What a Lysine-Rich Strand and Helix Ask of a Nanobody

Some protein surfaces offer a binder a clean greasy patch, and others offer mostly charge. This site offers both at once. On the target, a strand running through Ile32, Gln33, Phe34, Lys35 and Ile36 mixes nonpolar side chains with polar and positive ones. A nearby helix adds Lys44, Leu45, Ala48, Glu51 and Lys52, and a loop contributes Asp14. A binder has to bury the greasy parts, answer the charges, and satisfy the strand's backbone.

The target is a ubiquitin-like domain-containing protein from Asteroidea, the sea stars, and the sequence may be one domain of it. The binder is a nanobody, a single antibody domain that contacts its target mainly through three loops, CDR1 to CDR3. Every structure and every binding outcome described here is computed, not measured. Numbering simply counts along each chain, without an antibody scheme.

Target sequence: MSEQVPKQSTDVKDKSNDQILVKVRGQDNSIIQFKIKKGTPFRKLMCAYCEKQGVQLDIMRFRFDGVAIGHNDTPRSIDIEDDDTIEAYMPQTGGQWSRH
Starting nanobody: EVQLVESGGGVVQPGGSLRLSCAASGSNFALSNLAWYRQAPGKQRELVALIDIYGRTKSADSVKGRFTISRVNAKDTVYLQMNSLRPEDTALYYCYMEPLFPGFSILYWGQGTLVTVSS

Predicted starting complex, target first:
């Protein structure tokens, strides 16, 4: 567990331009902001979000623009842009509309 | 559980000075980029000054030469020394912390401390 050593400390344009700001909105309309590289899988972001919310990752769902996001998707693979919002929610049992 | 608590805001005359402080708790402060942002009524929040983990700083052109950001890692505290204050510096000043992890970061904001520059 060695995530204490940062790799990003400069404003060099030709390397640092691949980071974007992503907001995650919960069902209570709370927002947590992240910076993420366009090539970084969402798994770590999703894990961090769930840890902060006190919930297990396997029960939480994430959507961008109505489309479900998998743990291995990246900002580049789903074409998410700077300052875009991902929605996080827990599907309800027995009455949920996620059956669409 | 990261908390950022700003202090040091207040009312000051033009030409005066203030020093803002932001104390962080529950964080890896030494491995975080830190900044001060401000938001005046009716305007967008803007970067005022940034200090990285190596102590390198960057300031908005509008405050260059007047404001100095600094950090004391032993106290988990970042400061903004504001000199030669002008009425256009009136704003709510926010502390910002970006802990640096490989590939992503959670961003933290304080609640803000109000600075009013008026005669």
């Amino acid at each position: 567990m060695s995530e204490q050593v940062p790799k990003q400390s400069t404003d060099v344009k030709d390397k640092s331009n691949d980071q974007i700001l992503v907001k995650v909105r919960g069902q209570d309309n709370s927002i947590i902001q992240f910076k993420i590289k366009k090539g970084t899988p969402f798994r770590k972001l999703m894990c961090a979000y769930c840890e902060k919310q006190g919930v297990q990752l396997d029960i939480m769902r994430f959507r961008f623009d109505g489309v479900a996001i998998g743990h291995n998707d990246t900002p580049r693979s789903i074409d998410i842009e700077d300052d875009d919002t991902i929605e996080a929610y827990m599907p309800q049992t027995g009455g949920q509309w996620s059956r669409h | 559980e990261v908390q950022l608590v700003e202090s040091g805001g207040g009312v000051v005359q033009p030409g005066g000075s203030l020093r803002l402080s932001c104390a962080a708790s529950g964080s890896n402060f030494a491995l975080s980029n830190l900044a001060w942002y401000r938001q005046a009524p009716g305007k967008q929040r803007e970067l005022v000054a940034l200090i990285d983990i190596y102590g390198r700083t960057k300031s908005a052109d509008s405050v260059k030469g007047r404001f100095t950001i600094s950090r004391v890692n032993a106290k988990d505290t970042v400061y903004l020394q504001m000199n030669s204050l002008r009425p256009e510096d009136t704003a709510l000043y926010y502390c910002y912390m970006e802990p640096l992890f490989p590939g992503f970061s959670i961003l933290y904001w304080g609640q803000g401390t109000l600075v009013t520059v008026s005669s």

The starting nanobody is the first current lead. Its CDR3 does most of the work, with Glu98, Gly103, Phe104, Ser105, Ile106 and Leu107 all touching the target.

What does isoleucine in place of Tyr96 do? Tyr96 sits early in CDR3 and only grazes the target's Lys35.

Prediction: the substitution is damaging, by a large margin, and the lead stays as it was. The model finds no reliable placement for this design. So slight a contact does not explain so large a drop, though isoleucine does lack tyrosine's polar hydroxyl.

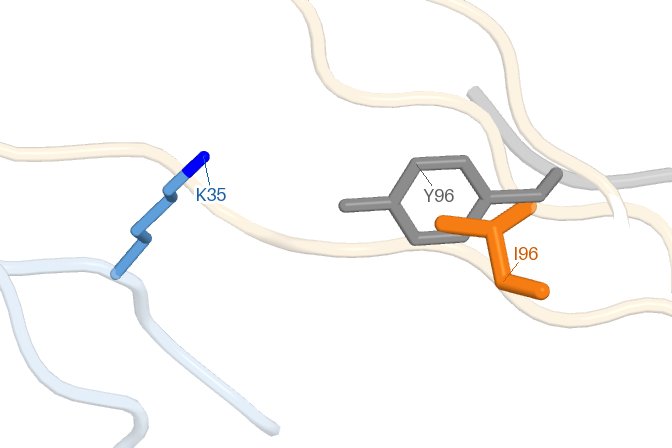
Close-up of isoleucine in place of Tyr96, with the old side chain in gray, the new one in orange and the target's Lys35 in blue. Only one of the repeated predictions is pictured each time, with dashes for its possible hydrogen bonds; some don't hold up in repeat predictions, and the text doesn't count them.

What if aspartate takes the place of Gly103? This CDR3 glycine has no side chain, but its backbone hydrogen-bonds with the backbone of target Lys37 and also bonds to Thr40.

Prediction: the design is superior by the score, and it becomes the current lead. Asp103 keeps the backbone pairing with Lys37 and now packs against Thr40. A negative charge probably suits a neighborhood that includes Lys37 and Lys44.

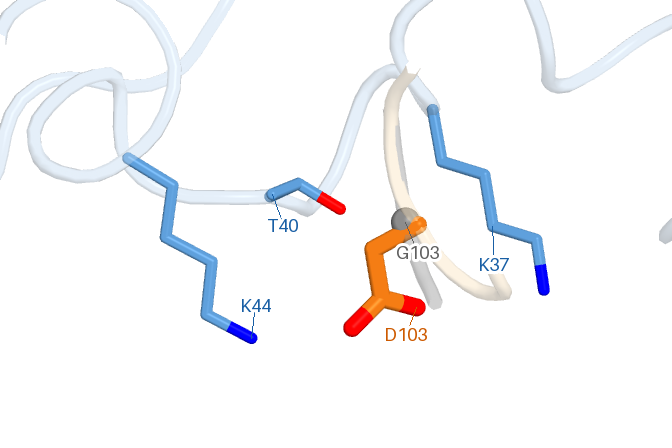
Close-up of aspartate in place of Gly103, with the target's Lys37, Thr40 and Lys44 drawn.

Can tryptophan stand in for Glu98? In the lead, this CDR3 glutamate packs against target Lys35 and forms a salt bridge with it.

Prediction: tryptophan is expected to impair binding severely, and the lead is unchanged. No dependable pose emerges. The likely reason is charge, since tryptophan cannot replace the salt bridge to Lys35.

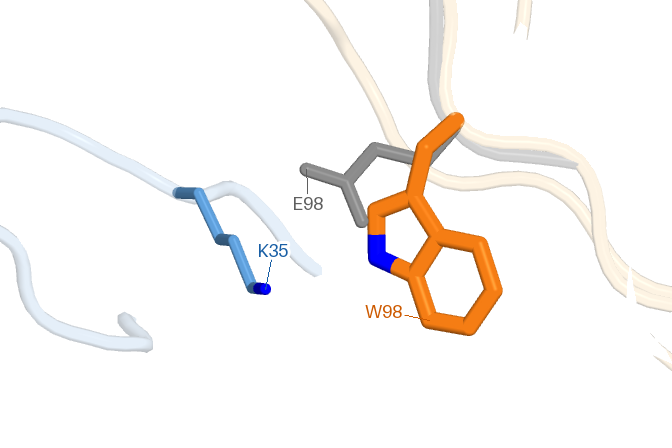
Close-up of tryptophan in place of Glu98, laid onto the earlier design's pose, with the target's Lys35 drawn.

How much side chain is needed at Leu107? Here alanine replaces it. Leu107 pairs backbone to backbone with target Gln33, while its side chain packs on Gln33, Phe34 and Lys35.

Prediction: the smaller residue is predicted to bind far worse, so Leu107 stays. The model loses confidence in the complex. Alanine probably offers too little nonpolar surface to cover this stretch of strand.

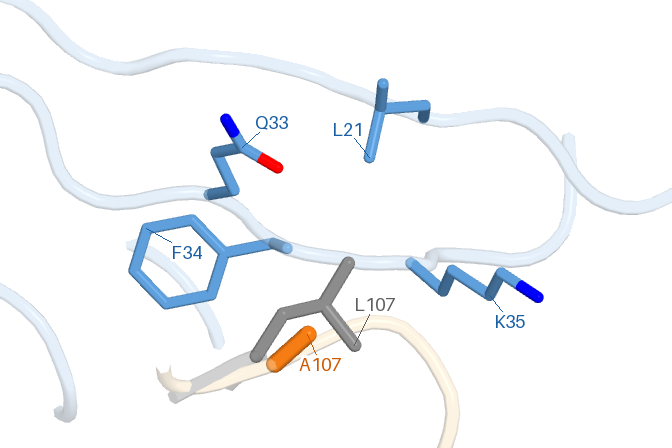
Close-up of alanine in place of Leu107, laid onto the earlier design's pose, with the target's Leu21, Gln33, Phe34 and Lys35 drawn.

Does one added hydroxyl matter at Phe104? Tyrosine in place of Phe104 tests this. The phenylalanine packs on target Phe34, Ile36, Lys44, Leu45 and Ala48, bridging strand and helix.

Prediction: binding is predicted to diminish greatly, and the substitution is not kept. Again there is no trustworthy pose. Tyrosine is still aromatic, so the added polar group, set against a largely greasy surface, is the plausible culprit.

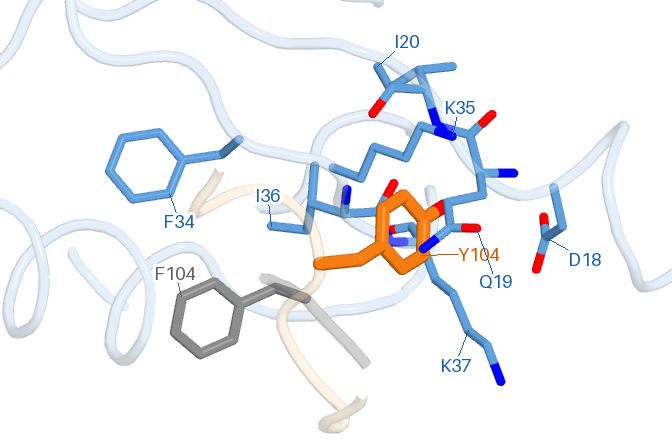
Close-up of tyrosine in place of Phe104, laid onto the earlier design's pose, with the target's Asp18, Gln19, Ile20, Phe34, Lys35, Ile36 and Lys37 drawn.

What follows from reversing the charge at Lys58, with glutamate in its place? This CDR2 residue has no lasting contact with the target.

Prediction: the change is tolerated, with binding expected to be about the same, and the lead keeps Lys58. Glu58 makes no steady contact either, although the modelled pose shifts. With nothing touching the target before or after, a neutral result is unsurprising.

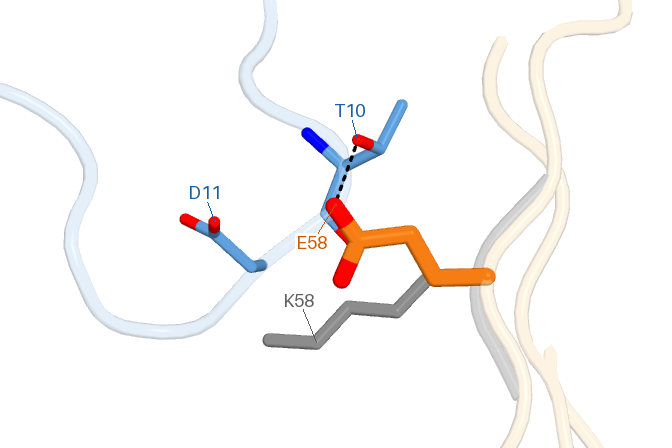
Close-up of glutamate in place of Lys58, with the old binder laid onto the new pose and the target's Thr10 and Asp11 drawn.

Could proline serve in place of Phe104? The lead's phenylalanine still spans the target's Phe34, Ile36, Lys44, Leu45 and Ala48.

Prediction: this design is inferior by a wide margin, and Phe104 remains. The model cannot settle on a pose. Proline is nonpolar but unusually rigid, which may not suit this part of the loop.

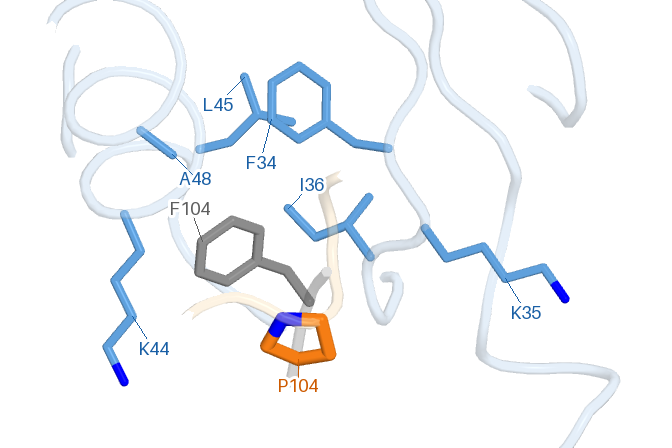
Close-up of proline in place of Phe104, laid onto the earlier design's pose, with the target's Phe34, Lys35, Ile36, Lys44, Leu45 and Ala48 drawn.

What happens with two neighboring substitutions, aspartate in place of Phe104 and alanine in place of Ser105? Phe104 makes the broad packing contact just described, and Ser105 pairs backbone to backbone with target Lys35.

Prediction: the pair is damaging, again heavily, and is not carried forward. Neither new residue is placed with confidence. A charged aspartate is a poor match for Phe34, Ile36 and Leu45, but the two changes cannot be separated here.

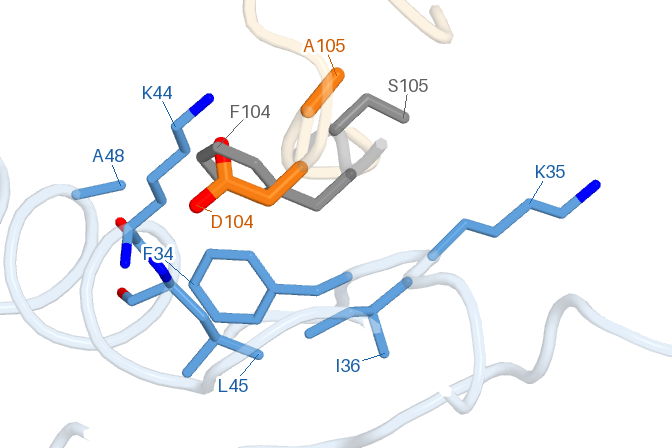
Close-up of aspartate in place of Phe104 and alanine in place of Ser105, laid onto the earlier design's pose, with the target's Phe34, Lys35, Ile36, Lys44, Leu45 and Ala48 drawn.

Is it the charge of Glu98 that counts, or simply the absence of bulk? Alanine in its place is small but uncharged. The glutamate packs on and salt-bridges target Lys35.

Prediction: alanine is predicted to bind much worse, and Glu98 is retained. The pose is lost, as it was with tryptophan. One replacement is large and the other small, so the shared loss of negative charge is the simplest inference.

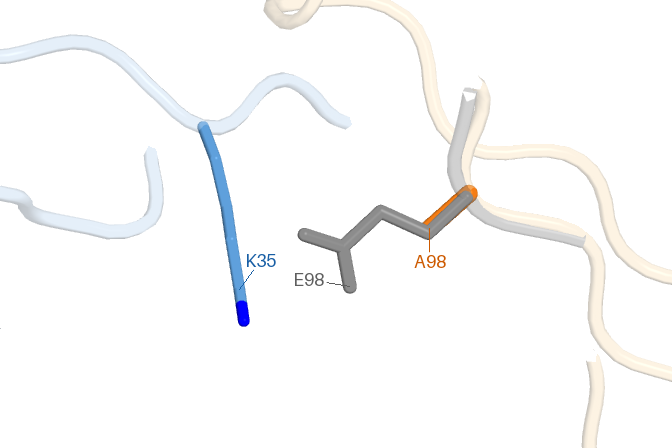
Close-up of alanine in place of Glu98, laid onto the earlier design's pose, with the target's Lys35 drawn.

What about a larger aromatic, tryptophan in place of Phe104, together with glutamate in place of Ser105? The old residues supply the strand-to-helix packing and the backbone pairing with Lys35.

Prediction: the combination is expected to impair binding badly, leaving the lead as it was. No confident arrangement appears. Tryptophan's extra size may be hard to fit, yet glutamate could equally be at fault.

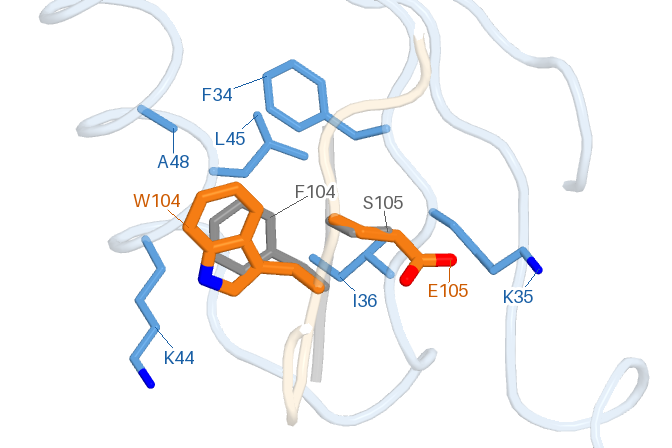
Close-up of tryptophan in place of Phe104 and glutamate in place of Ser105, with the target's Phe34, Lys35, Ile36, Lys44, Leu45 and Ala48 drawn.

Can CDR3 absorb four substitutions: valine in place of Pro102, glutamate in place of Asp103, isoleucine in place of Phe104 and asparagine in place of Tyr108? Pro102 makes a backbone hydrogen bond to target Lys37. Asp103 pairs with Lys37 and packs on Thr40, Phe104 packs across strand and helix, and Tyr108 just reaches Lys52.

Prediction: the set is strongly damaging, and none of it is kept. The complex is no longer placed reliably. Isoleucine lacks the aromatic ring of Phe104, but with four changes no single cause can be named.

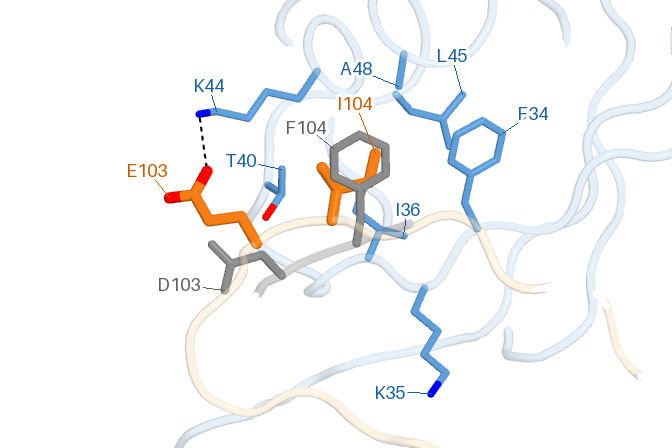
Close-up of isoleucine in place of Phe104 and glutamate in place of Asp103, with the target's Phe34, Lys35, Ile36, Thr40, Lys44, Leu45 and Ala48 drawn.

What if glutamate in place of Lys58 returns, now with leucine in place of Pro99? Neither old residue, one in CDR2 and one in CDR3, holds a steady contact.

Prediction: this pair is predicted to improve binding by a large margin, and both substitutions join the current lead. Neither new residue gains a steady contact. Asp103 now packs on target Lys44, while the backbone bonds from Pro102 and Asp103 to Lys37 disappear. Glu58 alone was neutral, so the gain depends on Leu99, either by itself or in partnership. The contacts do not explain its size.

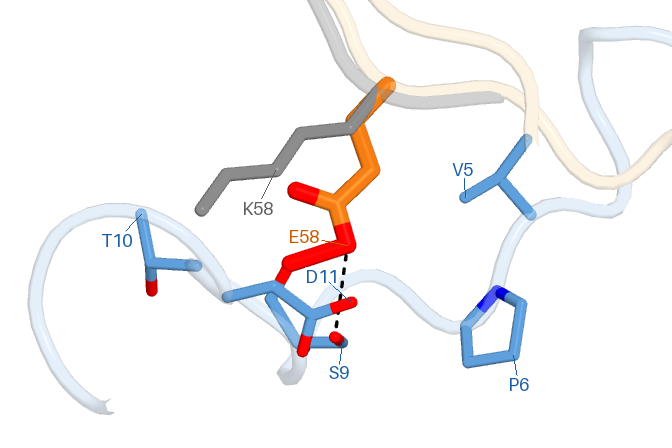
Close-up of glutamate in place of Lys58, with the old binder laid onto the new pose and the target's Val5, Pro6, Ser9, Thr10 and Asp11 drawn.

Would a polar residue of similar size work at Leu107? Asparagine takes its place, where leucine pairs with Gln33 and packs on Gln33, Phe34 and Lys35.

Prediction: asparagine is far inferior by the score, and Leu107 stays. Its backbone pairing with Gln33 survives, but the side-chain packing vanishes and the pose shifts. The backbone bond is evidently not enough in the model, and nonpolar contact seems to be what is missing.

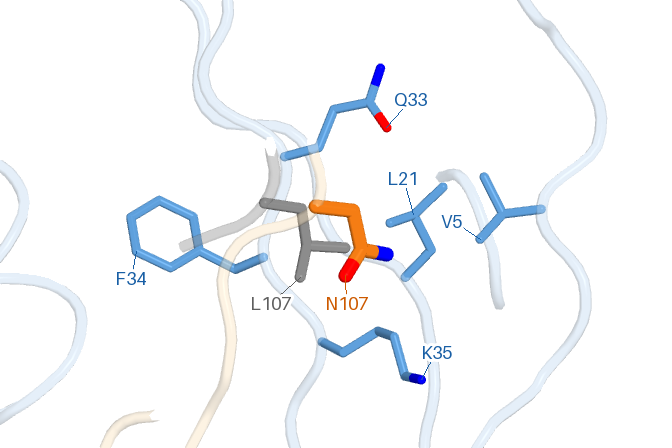
Close-up of asparagine in place of Leu107, with the target's Val5, Leu21, Gln33, Phe34 and Lys35 drawn.

How does the lead respond to isoleucine in place of Glu58, glutamine in place of Phe104, tyrosine in place of Ser105 and glutamate in place of Ile106? Glu58 has no steady contact, Phe104 and Ser105 hold their usual places, and Ile106 packs on target Phe34.

Prediction: binding is expected to fall sharply, and the lead does not change. No pose is dependable. Two nonpolar contact residues become polar or charged, a likely burden, though the individual effects stay tangled.

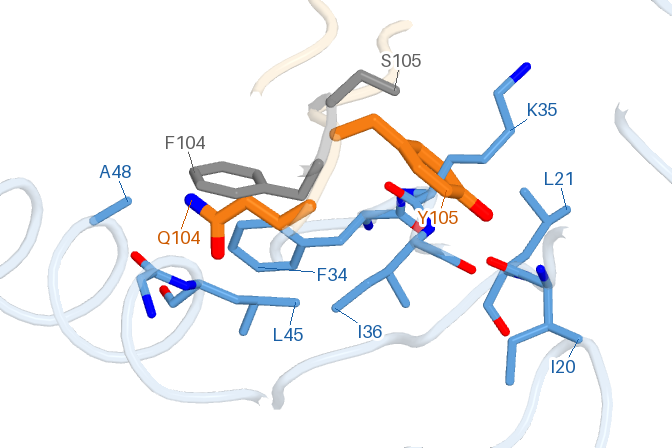
Close-up of glutamine in place of Phe104 and tyrosine in place of Ser105, laid onto the earlier design's pose, with the target's Ile20, Leu21, Phe34, Lys35, Ile36, Lys44, Leu45 and Ala48 drawn.

Does tryptophan in place of Glu98 fare differently in the newer lead, alongside leucine in place of Arg56? Arg56, in CDR2, has no steady contact, while Glu98 keeps its salt bridge with target Lys35.

Prediction: the pair is severely damaging, and neither change is adopted. The model again offers no secure placement. Losing the partner for Lys35 would account for this, as before, although the part played by Leu56 is unknown.

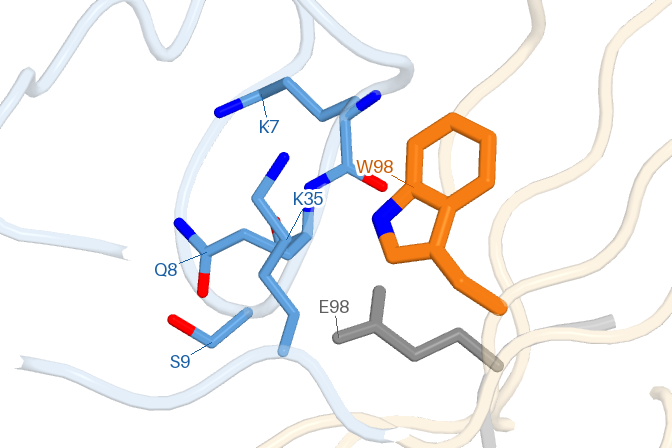
Close-up of tryptophan in place of Glu98, with the target's Lys7, Gln8, Ser9 and Lys35 drawn.

What do four scattered changes do: glutamate in place of Tyr54, isoleucine in place of Thr57, arginine in place of Tyr96 and glycine in place of Asp103? The two CDR2 residues, Tyr54 and Thr57, lack steady contacts. Tyr96 grazes Lys35, and Asp103 packs on and salt-bridges Lys44.

Prediction: the set is advantageous, and this design is the new lead. The pose shifts, and Arg96 forms a salt bridge with target Asp14, though it also sits near the like-charged Lys35. Gly103 regains its backbone bonds to Lys37 and Thr40, Tyr37 hydrogen-bonds to Asp14, and Tyr108 packs on Lys52. Opposite charges at Arg96 and Asp14 plausibly help, but no one substitution can claim the gain.

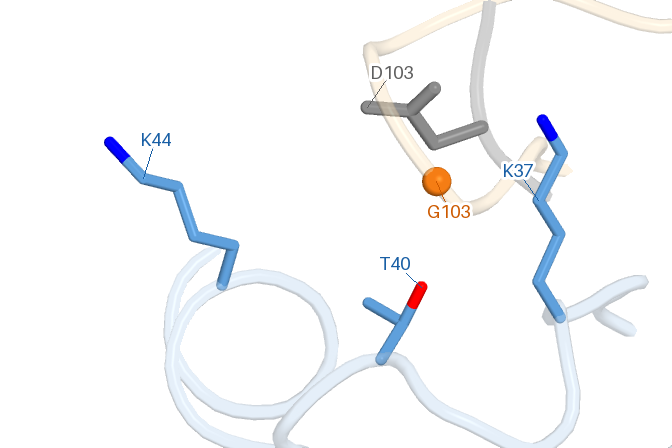
Close-up of glycine in place of Asp103, with the target's Lys37, Thr40 and Lys44 drawn.

What if Phe104 is cut back to alanine in this new setting? The phenylalanine still packs on Phe34, Ile36, Lys44, Leu45 and Ala48.

Prediction: alanine is predicted to bind better, and it enters the current lead. Ala104 only brushes the target, and Gly103 loses its bonds to Lys37 and Thr40. In exchange, binder Phe101 packs on target Ala48 and Glu51, and Tyr37 packs on Asp14. A small, nonpolar residue may let Phe101 take over part of the helix contact.

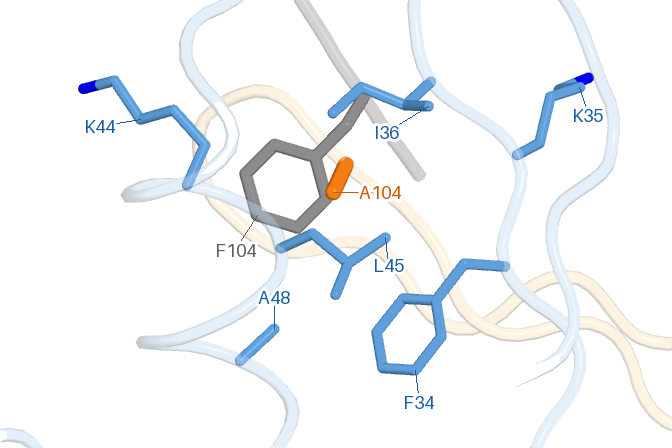
Close-up of alanine in place of Phe104, with the target's Phe34, Lys35, Ile36, Lys44, Leu45 and Ala48 drawn.

Can leucine replace Ser105 on its own? The serine's contribution is its backbone pairing with target Lys35.

Prediction: leucine is expected to diminish binding greatly, and Ser105 remains. The confident pose is gone. Leucine has a backbone too, so its larger, greasier side chain is the probable problem.

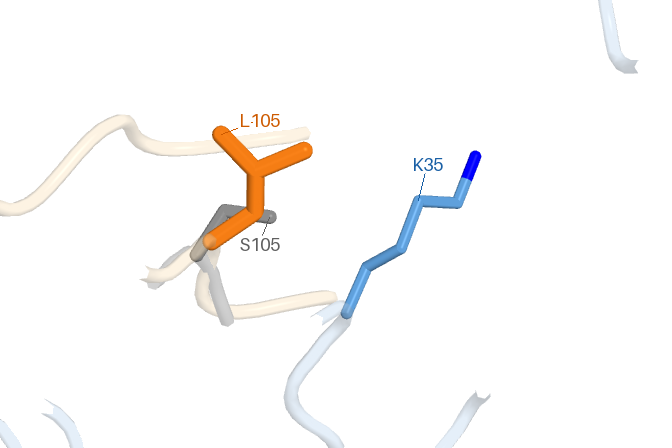
Close-up of leucine in place of Ser105, with the target's Lys35 drawn.

Finally, what of tyrosine in place of Gly26, alanine in place of Ser59, alanine in place of Ser105 and asparagine in place of Leu107? Gly26, in CDR1, and Ser59, in CDR2, lightly touch target Lys52 and Val12. Ser105 pairs with Lys35, and Leu107 pairs with and packs on Gln33.

Prediction: the group is predicted to bind far worse, and the lead stands. No reliable pose remains. Asparagine in place of Leu107 was already damaging alone, so it may well contribute here, while the other three remain unresolved.

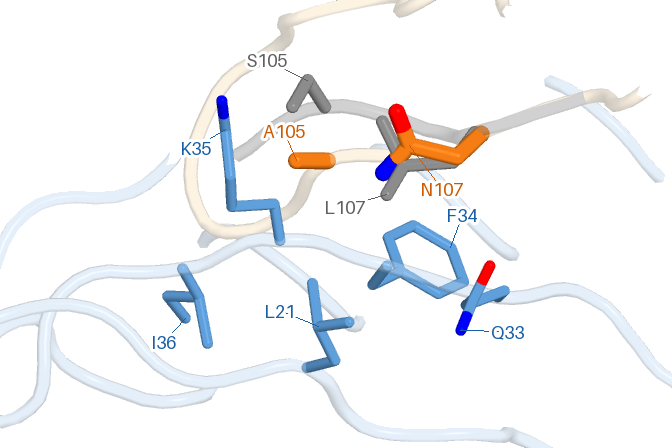
Close-up of alanine in place of Ser105 and asparagine in place of Leu107, laid onto the earlier design's pose, with the target's Leu21, Gln33, Phe34, Lys35 and Ile36 drawn.

The best design overall is therefore the one with alanine in place of Phe104, built on the earlier accepted changes. It is predicted to bind far better than the starting nanobody.

Final nanobody: EVQLVESGGGVVQPGGSLRLSCAASGSNFALSNLAWYRQAPGKQRELVALIDIEGRIESADSVKGRFTISRVNAKDTVYLQMNSLRPEDTALYYCRMELLFPGASILYWGQGTLVTVSS

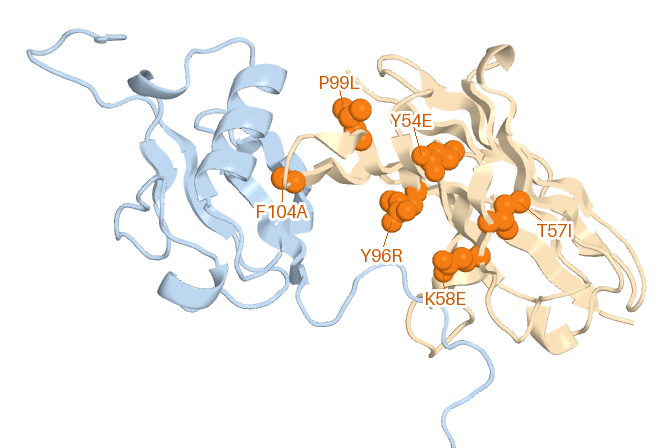
The whole final complex, with the target in pale blue, the binder in pale orange and the side chains that differ from the start shown as orange spheres.

So what does this target want from a binder? The predictions favor a negative charge at position 98 to meet Lys35, since both alanine and tryptophan fail there. They favor leucine at 107, where nonpolar packing has to accompany the backbone pairing with Gln33. Serine at 105 keeps the pairing with Lys35, and leucine is damaging there; other replacements failed only in company. Ile106 covers Ile32 and Phe34, so a greasy side chain looks suitable, though its one replacement was never tested alone.

Around this core, Arg96 and Tyr37 answer Asp14, Phe101 packs on the helix at Ala48 and Glu51, and Tyr108 hydrogen-bonds to Lys52. Position 104 depends on its setting: phenylalanine served the earlier leads, alanine suits the latest one, and tyrosine and proline each failed alone. Position 103 accepts aspartate or glycine in different settings. The predictions advise against removing the charge at 98, shrinking or polarizing 107, or placing a bulky greasy residue at 105. They also favor keeping an open mind about residues such as Leu99, which touch nothing steadily yet may still matter.